# Fitting a nanobody to phosphoribosylpyrophosphate synthetase

A lone histidine sits on a strand of our target, between a phenylalanine and a valine, with acidic residues on either side. The target is phosphoribosylpyrophosphate synthetase from Chitinophagaceae, or possibly one domain of it. Every structure and binding effect here is inferred by computation, and none has been measured.

Target sequence: MKNYESLDNALSDLREKGYEDDFTTQTSCLYCSDLDMRLDPEDFHVDEIDRVDGNSNQGNGKMLYAISSSAGVKGTIVVDGDSAA

Starting nanobody: DVQLVESGGGLVQPGGSLRLSCAASGRTRSIFNMGWFRQAPGKEREFIGAIHWPLGITYYAVSEKGRFTISRDNSKNTLYLQMNSLRPEDTAVYYCAAGVNYDISAYSENYDYWGQGTLVTVSS

Folding the sequences together gives this model.
């Protein structure tokens, strides 16, 4: 788990590892609008969680989730807050 | 350590509703999943559903779809189970569980912390 001072750098690092899509949370699934794809909890895995400090003008701290799916799609979720210490 | 304390159990009539609470305290920042299980007399512990704690995504056992709702209150570190249309077969001890694994699981062995349980009795 890495700590970043910049969201852009964190996203760039994950994109280099193949996490190229953006996911958003819904009530019972993850959603990727560019692919019109829904991932239920059984279909995705959280590979990595990274922290982004609040000094980047991105607000107060963020968590960045690296997500892989059984279908081979990999992407990220950005969540506001500091849920991990 | 993480401590989980369930509350809200009791006696309720068939068709009624009940909301269970699970207050989490201690090192709660390490928790990524929370779930509800139940155990009726003479039966094995049964998964009800879970929530990915930071992402808010819920997952339910197929048999419980539609009657039970899992939610959270981040400001209180509290997990809820709203139970509607209760039936006598819902009588059980209800357990709150929390895990450090990033992924949601229906398997009790993947949860690291457990409450002591709260009894729900559904009887006319």
């Amino acid at each position: 788990m890495k700590n970043y001072e910049s969201l852009d750098n964190a996203l760039s690092d994950l994109r280099e590892k193949g996490y190229e899509d953006d996911f958003t949370t819904q009530t019972s699934c993850l959603y990727c609008s560019d692919l019109d794809m829904r991932l239920d909890p059984e279909d995705f895995h959280v590979d990595e969680i990274d922290r982004v400090d609040g000094n980047s003008n991105q607000g107060n701290g963020k968590m960045l989730y690296a997500i892989s799916s059984s279908a081979g799609v990999k992407g990220t979720i950005v969540v506001d807050g500091d849920s991990a210490a | 350590d993480v401590q989980l304390v369930e509350s809200g159990g009791g006696l309720v009539q068939p068709g009624g509703s009940l909301r269970l609470s699970c207050a989490a305290s201690g090192r709660t920042r390490s928790i990524f999943n929370m779930g509800w299980f139940r155990q009726a007399p003479g039966k094995e512990r049964e998964f009800i559903g879970a929530i990915h704690w930071p992402l808010g995504i819920t997952y339910y056992a197929v048999s419980e779809k539609g009657r039970f709702t899992i939610s959270r209150d981040n400001s209180k570190n509290t997990l809820y189970l709203q139970m509607n249309s209760l039936r006598p077969e819902d009588t059980a001890v209800y357990y709150c569980a929390a895990g450090v694994n990033y992924d949601i699981s229906a398997y009790s062995e993947n949860y690291d912390y457990w409450g002591q349980g709260t009894l729900v009795t559904v009887s006319s």

Numbering runs sequentially along each chain. All mutations fall in the binder's CDR loops, and each candidate is compared with the baseline, the best design so far.

## The binder's three loops

What happens if we change Pro54 to Leu in CDR2 and Tyr102 to Glu in CDR3? The starting design cannot be placed reliably on the target, so neither old residue has known partners. The pair is predicted to diminish binding. Placement stays uncertain, and we cannot separate the two effects.

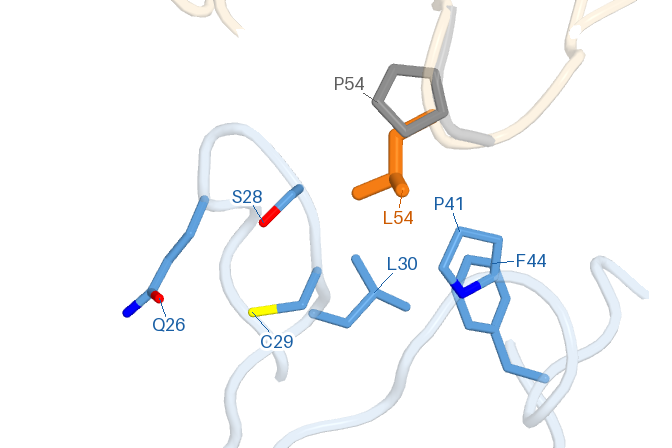
Pro54 to Leu near target Leu30, Pro41 and Phe44, with the old binder laid onto the new pose, the old side chain gray, the new one orange and target residues blue. Each close-up shows one of several predicted models, with close polar atoms joined by dashes; only those that persist from model to model count as bonds in the text.

How about Tyr102 to Trp alone? This candidate underperforms in silico. Tryptophan brings a larger ring system and lacks the hydroxyl, but without a dependable structure we cannot say which matters.

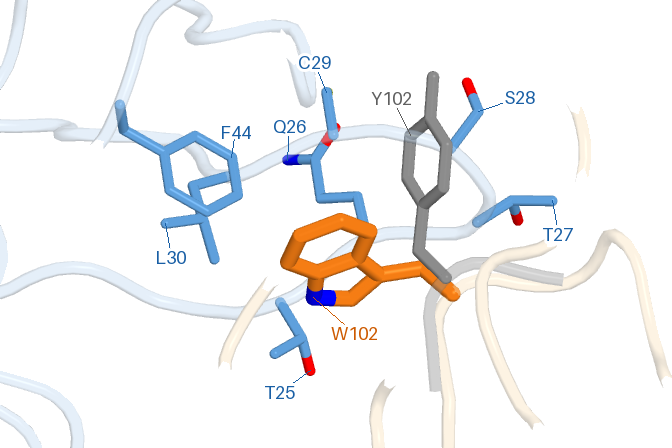
Tyr102 to Trp near target Thr25, Leu30 and Phe44, with the old binder laid onto the new pose.

Next door in CDR3, what does Asp103 to Val do? Predicted affinity falls. Trading a negative charge for a branched hydrocarbon appears not to help, though no trustworthy contacts tell us why.

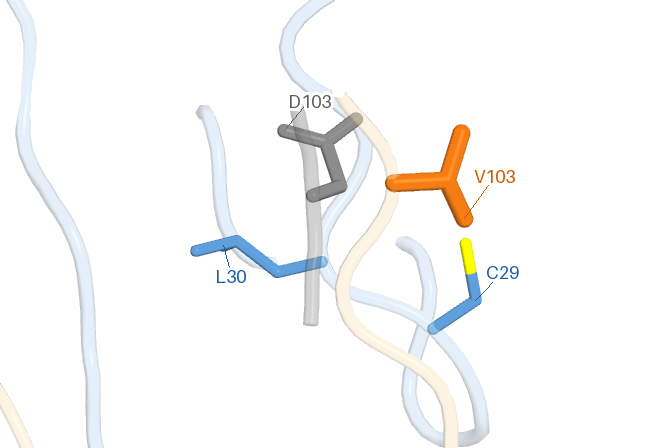
Asp103 to Val near target Cys29 and Leu30, with the old binder laid onto the new pose.

Suppose we combine Arg29 to Val in CDR1 with Leu55 to Val in CDR2? The combination is computed to be unfavorable. Both side chains shorten and one loses its charge, but the binding geometry is unresolved, and either could be responsible.

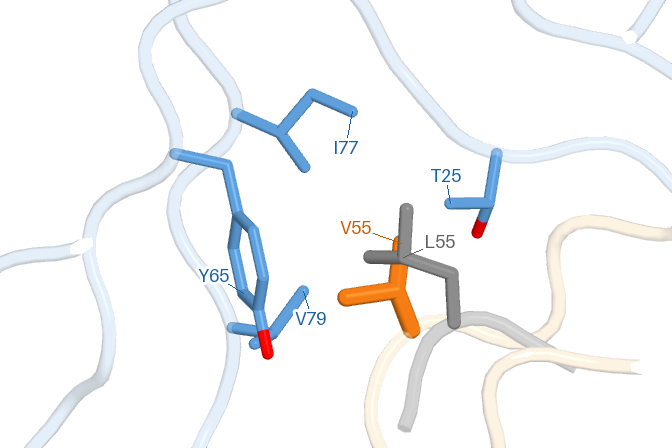
Leu55 to Val, with target Thr25, Tyr65, Ile77 and Val79.

What would you expect from Phe32 to Pro in CDR1 together with Ile57 to Thr in CDR2? The result is expected to be a weaker binder. Lost hydrophobic surface or proline's restricted backbone might contribute, although the modelled complex is too uncertain to decide.

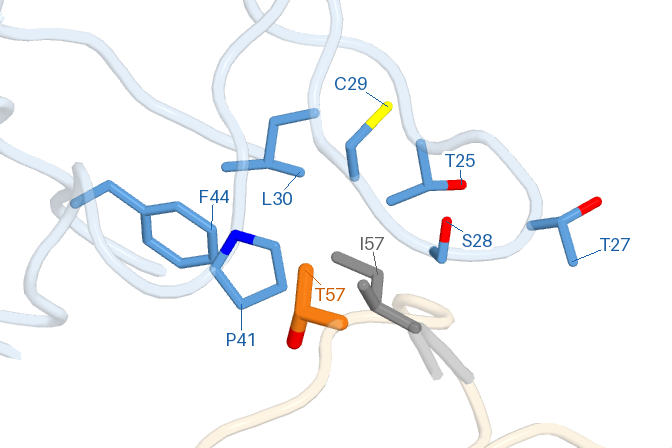
Ile57 to Thr, with target Ser28, Cys29, Leu30, Pro41 and Phe44.

And Tyr59 to Gln, which replaces a CDR2 ring with a flexible amide? Predicted affinity is about the same. Neither version settles convincingly on the target, and the baseline keeps its tyrosine.

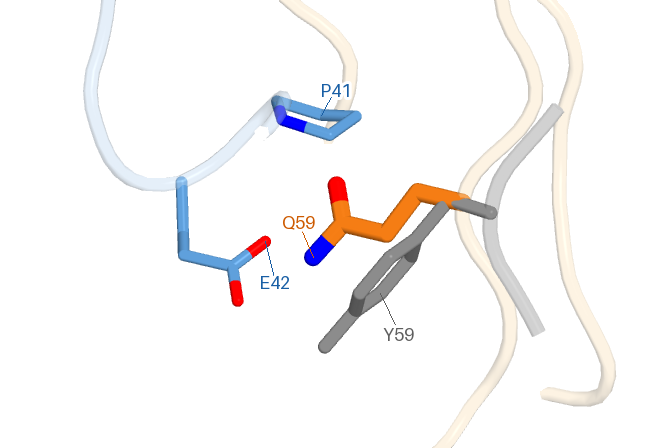
Tyr59 to Gln, beside target Pro41 and Glu42.

How does Ile57 to Phe fare? It is predicted to diminish binding. Both residues are hydrophobic, so size or shape may matter, but we have no reliable contacts to check that against.

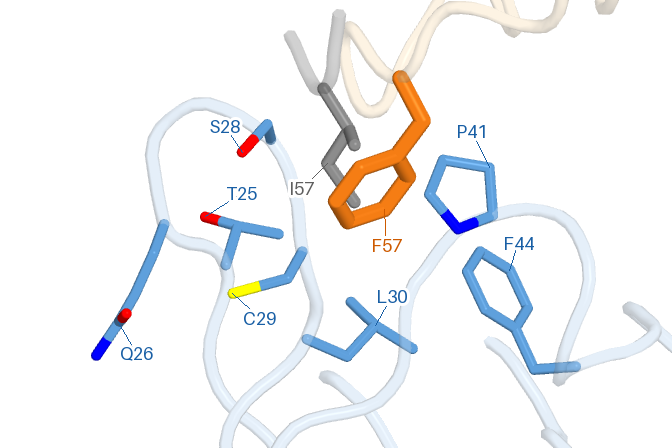
Ile57 to Phe, with target Thr25, Leu30, Pro41 and Phe44.

What about a small, neutral, polar replacement, Asp103 to Thr? This mutation is computed to be unfavorable. Threonine branches next to the backbone, as valine does, and that shape may suit the loop poorly. With placement still doubtful, this is only a guess.

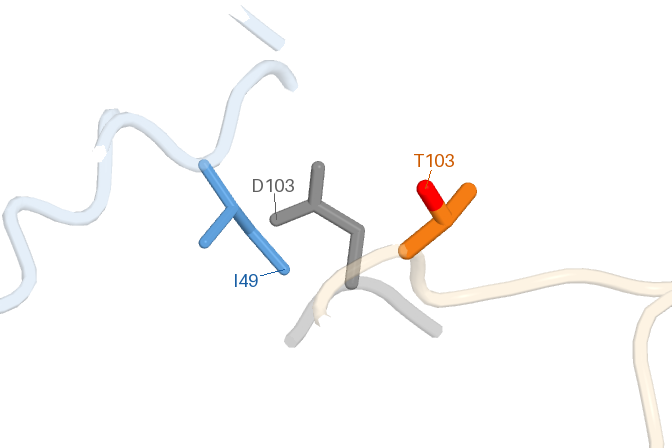
Asp103 to Thr near target Ile49, with the old binder laid onto the new pose.

What follows from Tyr102 to Phe, which removes just a hydroxyl? Predicted affinity falls, and the starting design remains the baseline. The hydroxyl seems to contribute something, though no partner can be assigned to it.

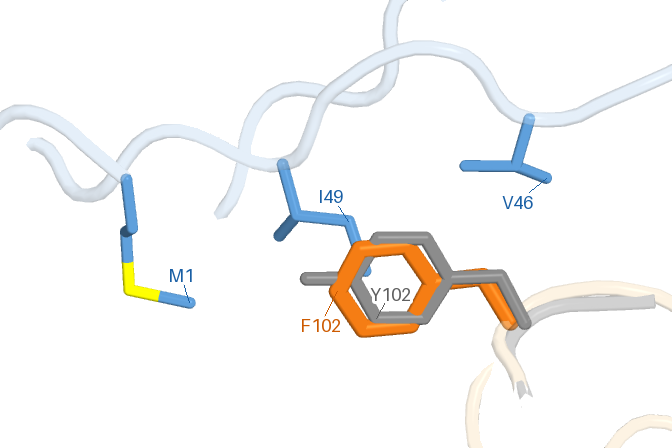
Tyr102 to Phe, with target Met1, Val46 and Ile49.

## Along the target strand from Phe44 to Arg51

Now what of Asp103 to Asn, where the aspartate has no established contacts? Predicted affinity rises sharply, and this candidate becomes the baseline. The binder now takes up a credible position, with Asn103 packed against target His45 and Val46 and hydrogen bonded to both His45 and the backbone of Val46.

Asparagine keeps aspartate's shape, but its side chain can donate hydrogen bonds and brings no negative charge to this acidic stretch. Since valine and threonine also remove the charge, the gain probably depends on the amide's geometry and bonding.

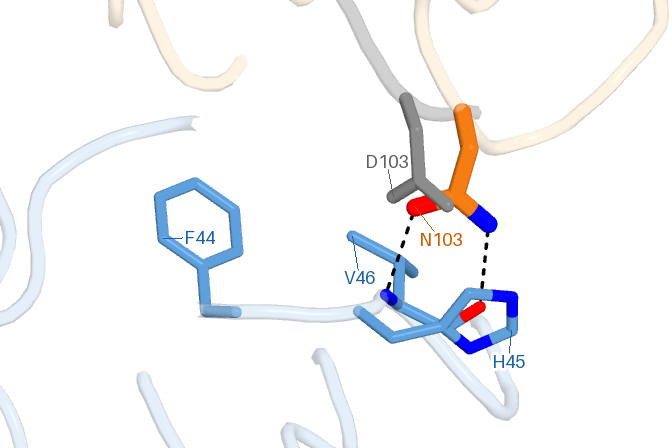
Asp103 to Asn, with target Phe44, His45 and Val46.

What if we pair Arg29 to Met with Tyr59 to Leu? Binder Arg29 rests against target Ala84 and Ala85 and makes a backbone hydrogen bond to target Arg51, bringing like charges close. Binder Tyr59 lies on target Pro41.

The candidate underperforms badly in silico. Leu59 still reaches that proline, but Met29 holds no lasting contact, and binder Phe32, His52 and Ile57 lose target Met1, Phe44 and Thr25, respectively. These losses may outweigh any relief of repulsion, though neither mutation can be blamed alone.

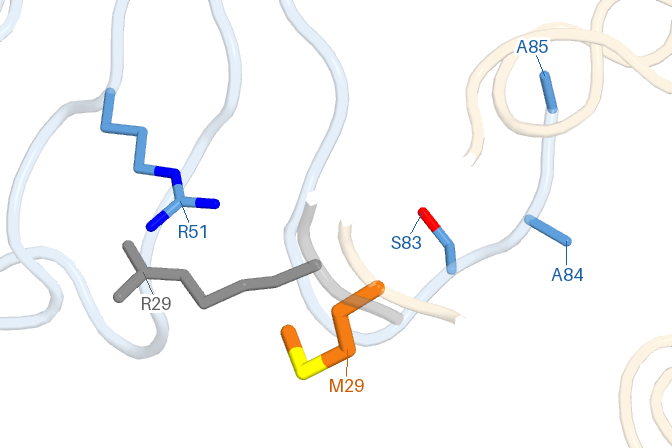
Arg29 to Met, with target Arg51, Ser83, Ala84 and Ala85.

How would His52 to Glu in CDR2, together with Tyr102 to Glu, play out? The histidine leans on target Phe44, while the tyrosine covers target Val46, Glu48 and Ile49. This is expected to be a far weaker binder, and it can no longer be placed with confidence. Plausibly, the new carboxylates both sacrifice ring packing and repel an acidic surface.

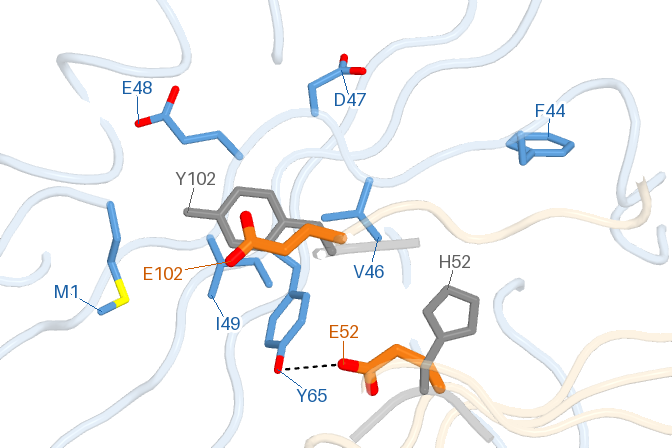
His52 to Glu and Tyr102 to Glu, with target Phe44, Val46, Glu48 and Ile49.

What does Tyr102 to Val do on that same patch of target Val46, Glu48 and Ile49? It is computed to be strongly unfavorable. Valine keeps the two hydrophobic partners but misses Glu48, while binder Arg29 and Phe32 let go of target Arg51 and Met1. Binder His52 gains target Tyr65, and binder Thr58 forms a backbone hydrogen bond with target Thr27, without making up the difference. Tyrosine's reach may help keep CDR1 seated as well.

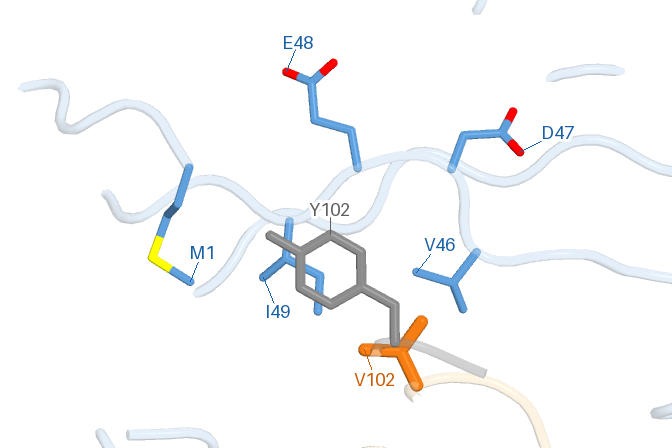
Tyr102 to Val, with target Met1, Val46, Glu48 and Ile49.

## CDR2 and CDR3 around target Phe44 and Tyr65

What if Ile57 to Leu accompanies Tyr102 to Val? The isoleucine touches target Thr25, Ser28, Cys29, Leu30, Pro41 and Phe44, and the tyrosine spans the patch we just examined. Predicted affinity falls relative to the baseline.

The binder shifts, with Leu57 missing target Thr25 and Pro41, and Val102 exchanging target Glu48 for Tyr65. Again the backbone bond to target Thr27 appears and CDR1 loses target Arg51 and Met1. The penalty is milder than with valine alone, so leucine may not be the problem.

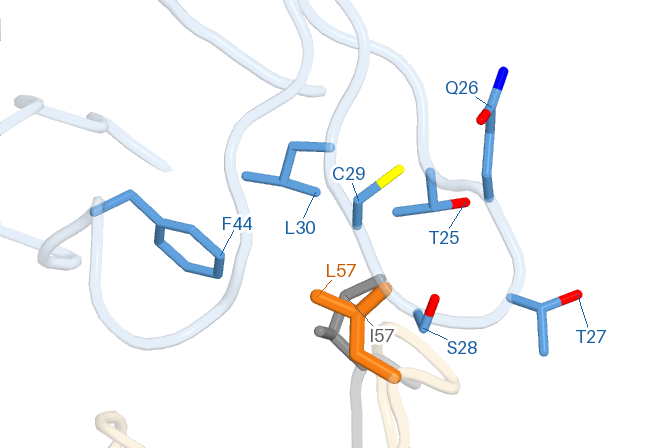
Ile57 to Leu, with target Thr25, Ser28, Cys29, Leu30 and Phe44.

Where would you put Pro54 to Ile combined with Ala106 to Lys? The proline only grazes target Tyr65 and Val79, and the alanine, in CDR3, has no consistent partner. The pair is predicted to boost binding, and both mutations join the baseline.

Ile54 now packs against both of those target residues, while Lys106 finds no steady contact. Binder Thr58 gains the backbone bond to target Thr27, and binder Ile57 gives up target Thr25 and Pro41. Fuller hydrophobic packing is a plausible reason, but lysine's charge could also help near an acidic target.

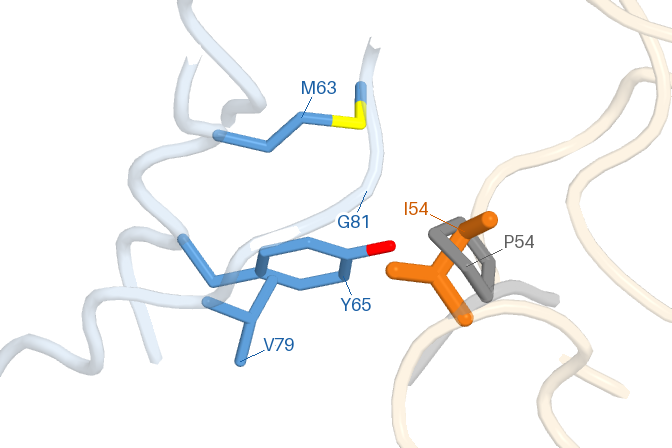
Pro54 to Ile, with target Met63, Tyr65 and Val79.

With isoleucine lying on target Tyr65 and Val79, what comes of Ile54 to His? Predicted binding is essentially unchanged, so isoleucine stays. Histidine keeps target Tyr65 and trades Val79 for Met63, and the backbone bond to target Thr27 disappears. This patch apparently accepts more than one way of packing.

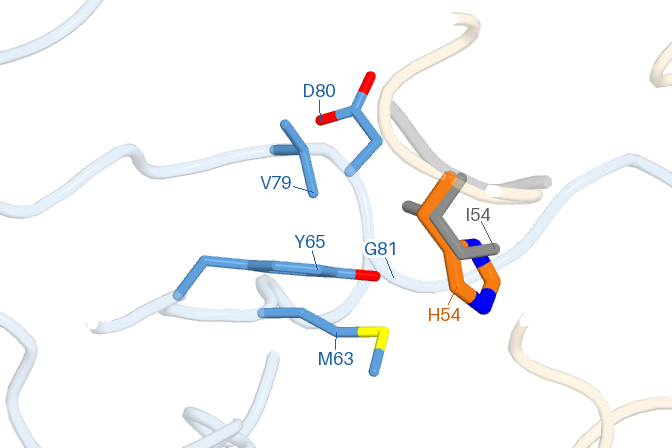
Ile54 to His, with target Met63, Tyr65 and Val79.

What about Asn103 to Phe, where the asparagine packs and hydrogen bonds with target His45 and Val46? Predicted affinity falls steeply, and the binder's placement becomes unreliable. A phenyl ring cannot make the amide's hydrogen bonds and may be too bulky, which fits a narrow preference for asparagine.

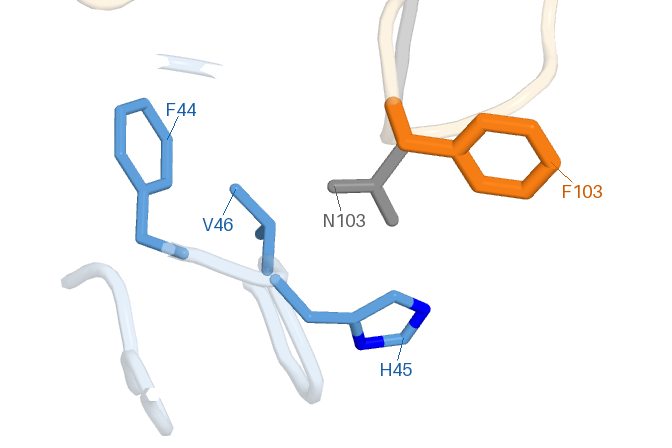
Asn103 to Phe near target Phe44, His45 and Val46, with the candidate laid onto the baseline's pose.

What do you make of Thr58 to Ala in CDR2, where the threonine's backbone bonds to that of target Thr27? The candidate outperforms the baseline in silico and replaces it. That bond is gone and Ala58 merely brushes target Pro41, but neighboring binder Ile57 regains its packing on that proline. A smaller side chain may let the loop settle better, though the contacts explain this only partly.

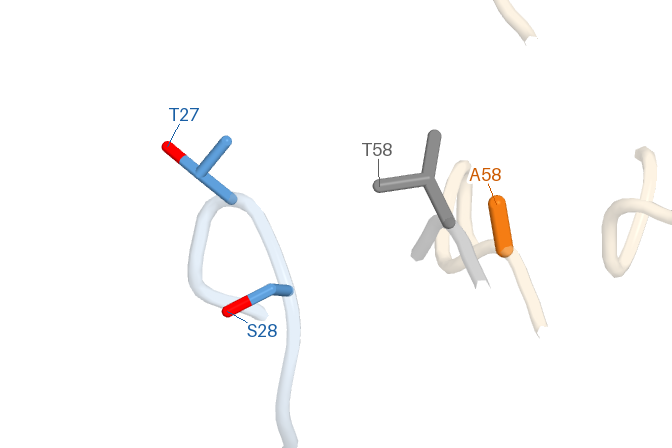
Thr58 to Ala, beside target Thr27 and Ser28.

## The whole interface

The best design overall carries Pro54 to Ile, Thr58 to Ala, Asp103 to Asn and Ala106 to Lys. It is expected to be a much stronger binder than the start, although confidence in its modelled interface is only moderate.

Final sequence: DVQLVESGGGLVQPGGSLRLSCAASGRTRSIFNMGWFRQAPGKEREFIGAIHWILGIAYYAVSEKGRFTISRDNSKNTLYLQMNSLRPEDTAVYYCAAGVNYNISKYSENYDYWGQGTLVTVSS

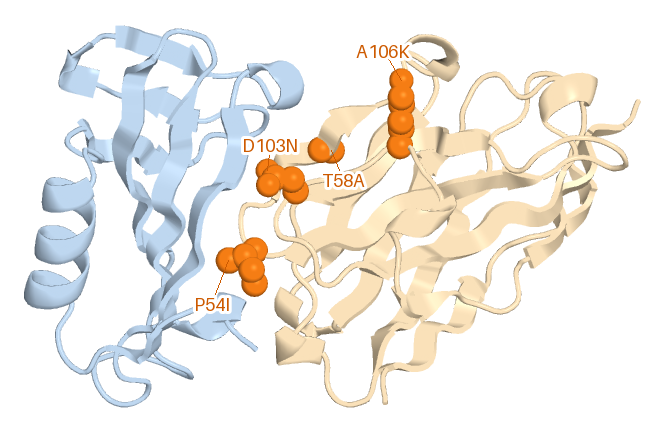
The final complex, with the target pale blue, the binder pale orange and side chains that differ from the start as orange spheres.

So what does this target want? In CDR3, the predictions favor a compact, neutral amide at 103, hydrogen bonded to target His45 and the Val46 backbone. Beside it they favor tyrosine at 102, lying across target Val46, Glu48 and Ile49.

In CDR2, they favor a largely hydrophobic face. Binder His52, Leu55 and Ile57 gather around target Phe44, with Leu55 extending to target Thr25, Tyr65 and Ile77, and Ile57 to target Ser28 through Leu30 and Pro41. Isoleucine or histidine serves at 54 against target Tyr65, alanine is preferred to threonine at 58, and Tyr59 rests on target Pro41. In CDR1, Arg29 bonds to target Arg51 and Phe32 covers target Met1 and Ile49, though binder positions 29, 32, 52 and 55 are never tested alone.

The predictions argue against acidic residues facing the histidine's strand, valine, threonine or phenylalanine at 103, phenylalanine at 57, and every replacement tried for binder Tyr102. They also caution against chasing the backbone bond to target Thr27, which appears in both better and worse candidates and is absent from the best.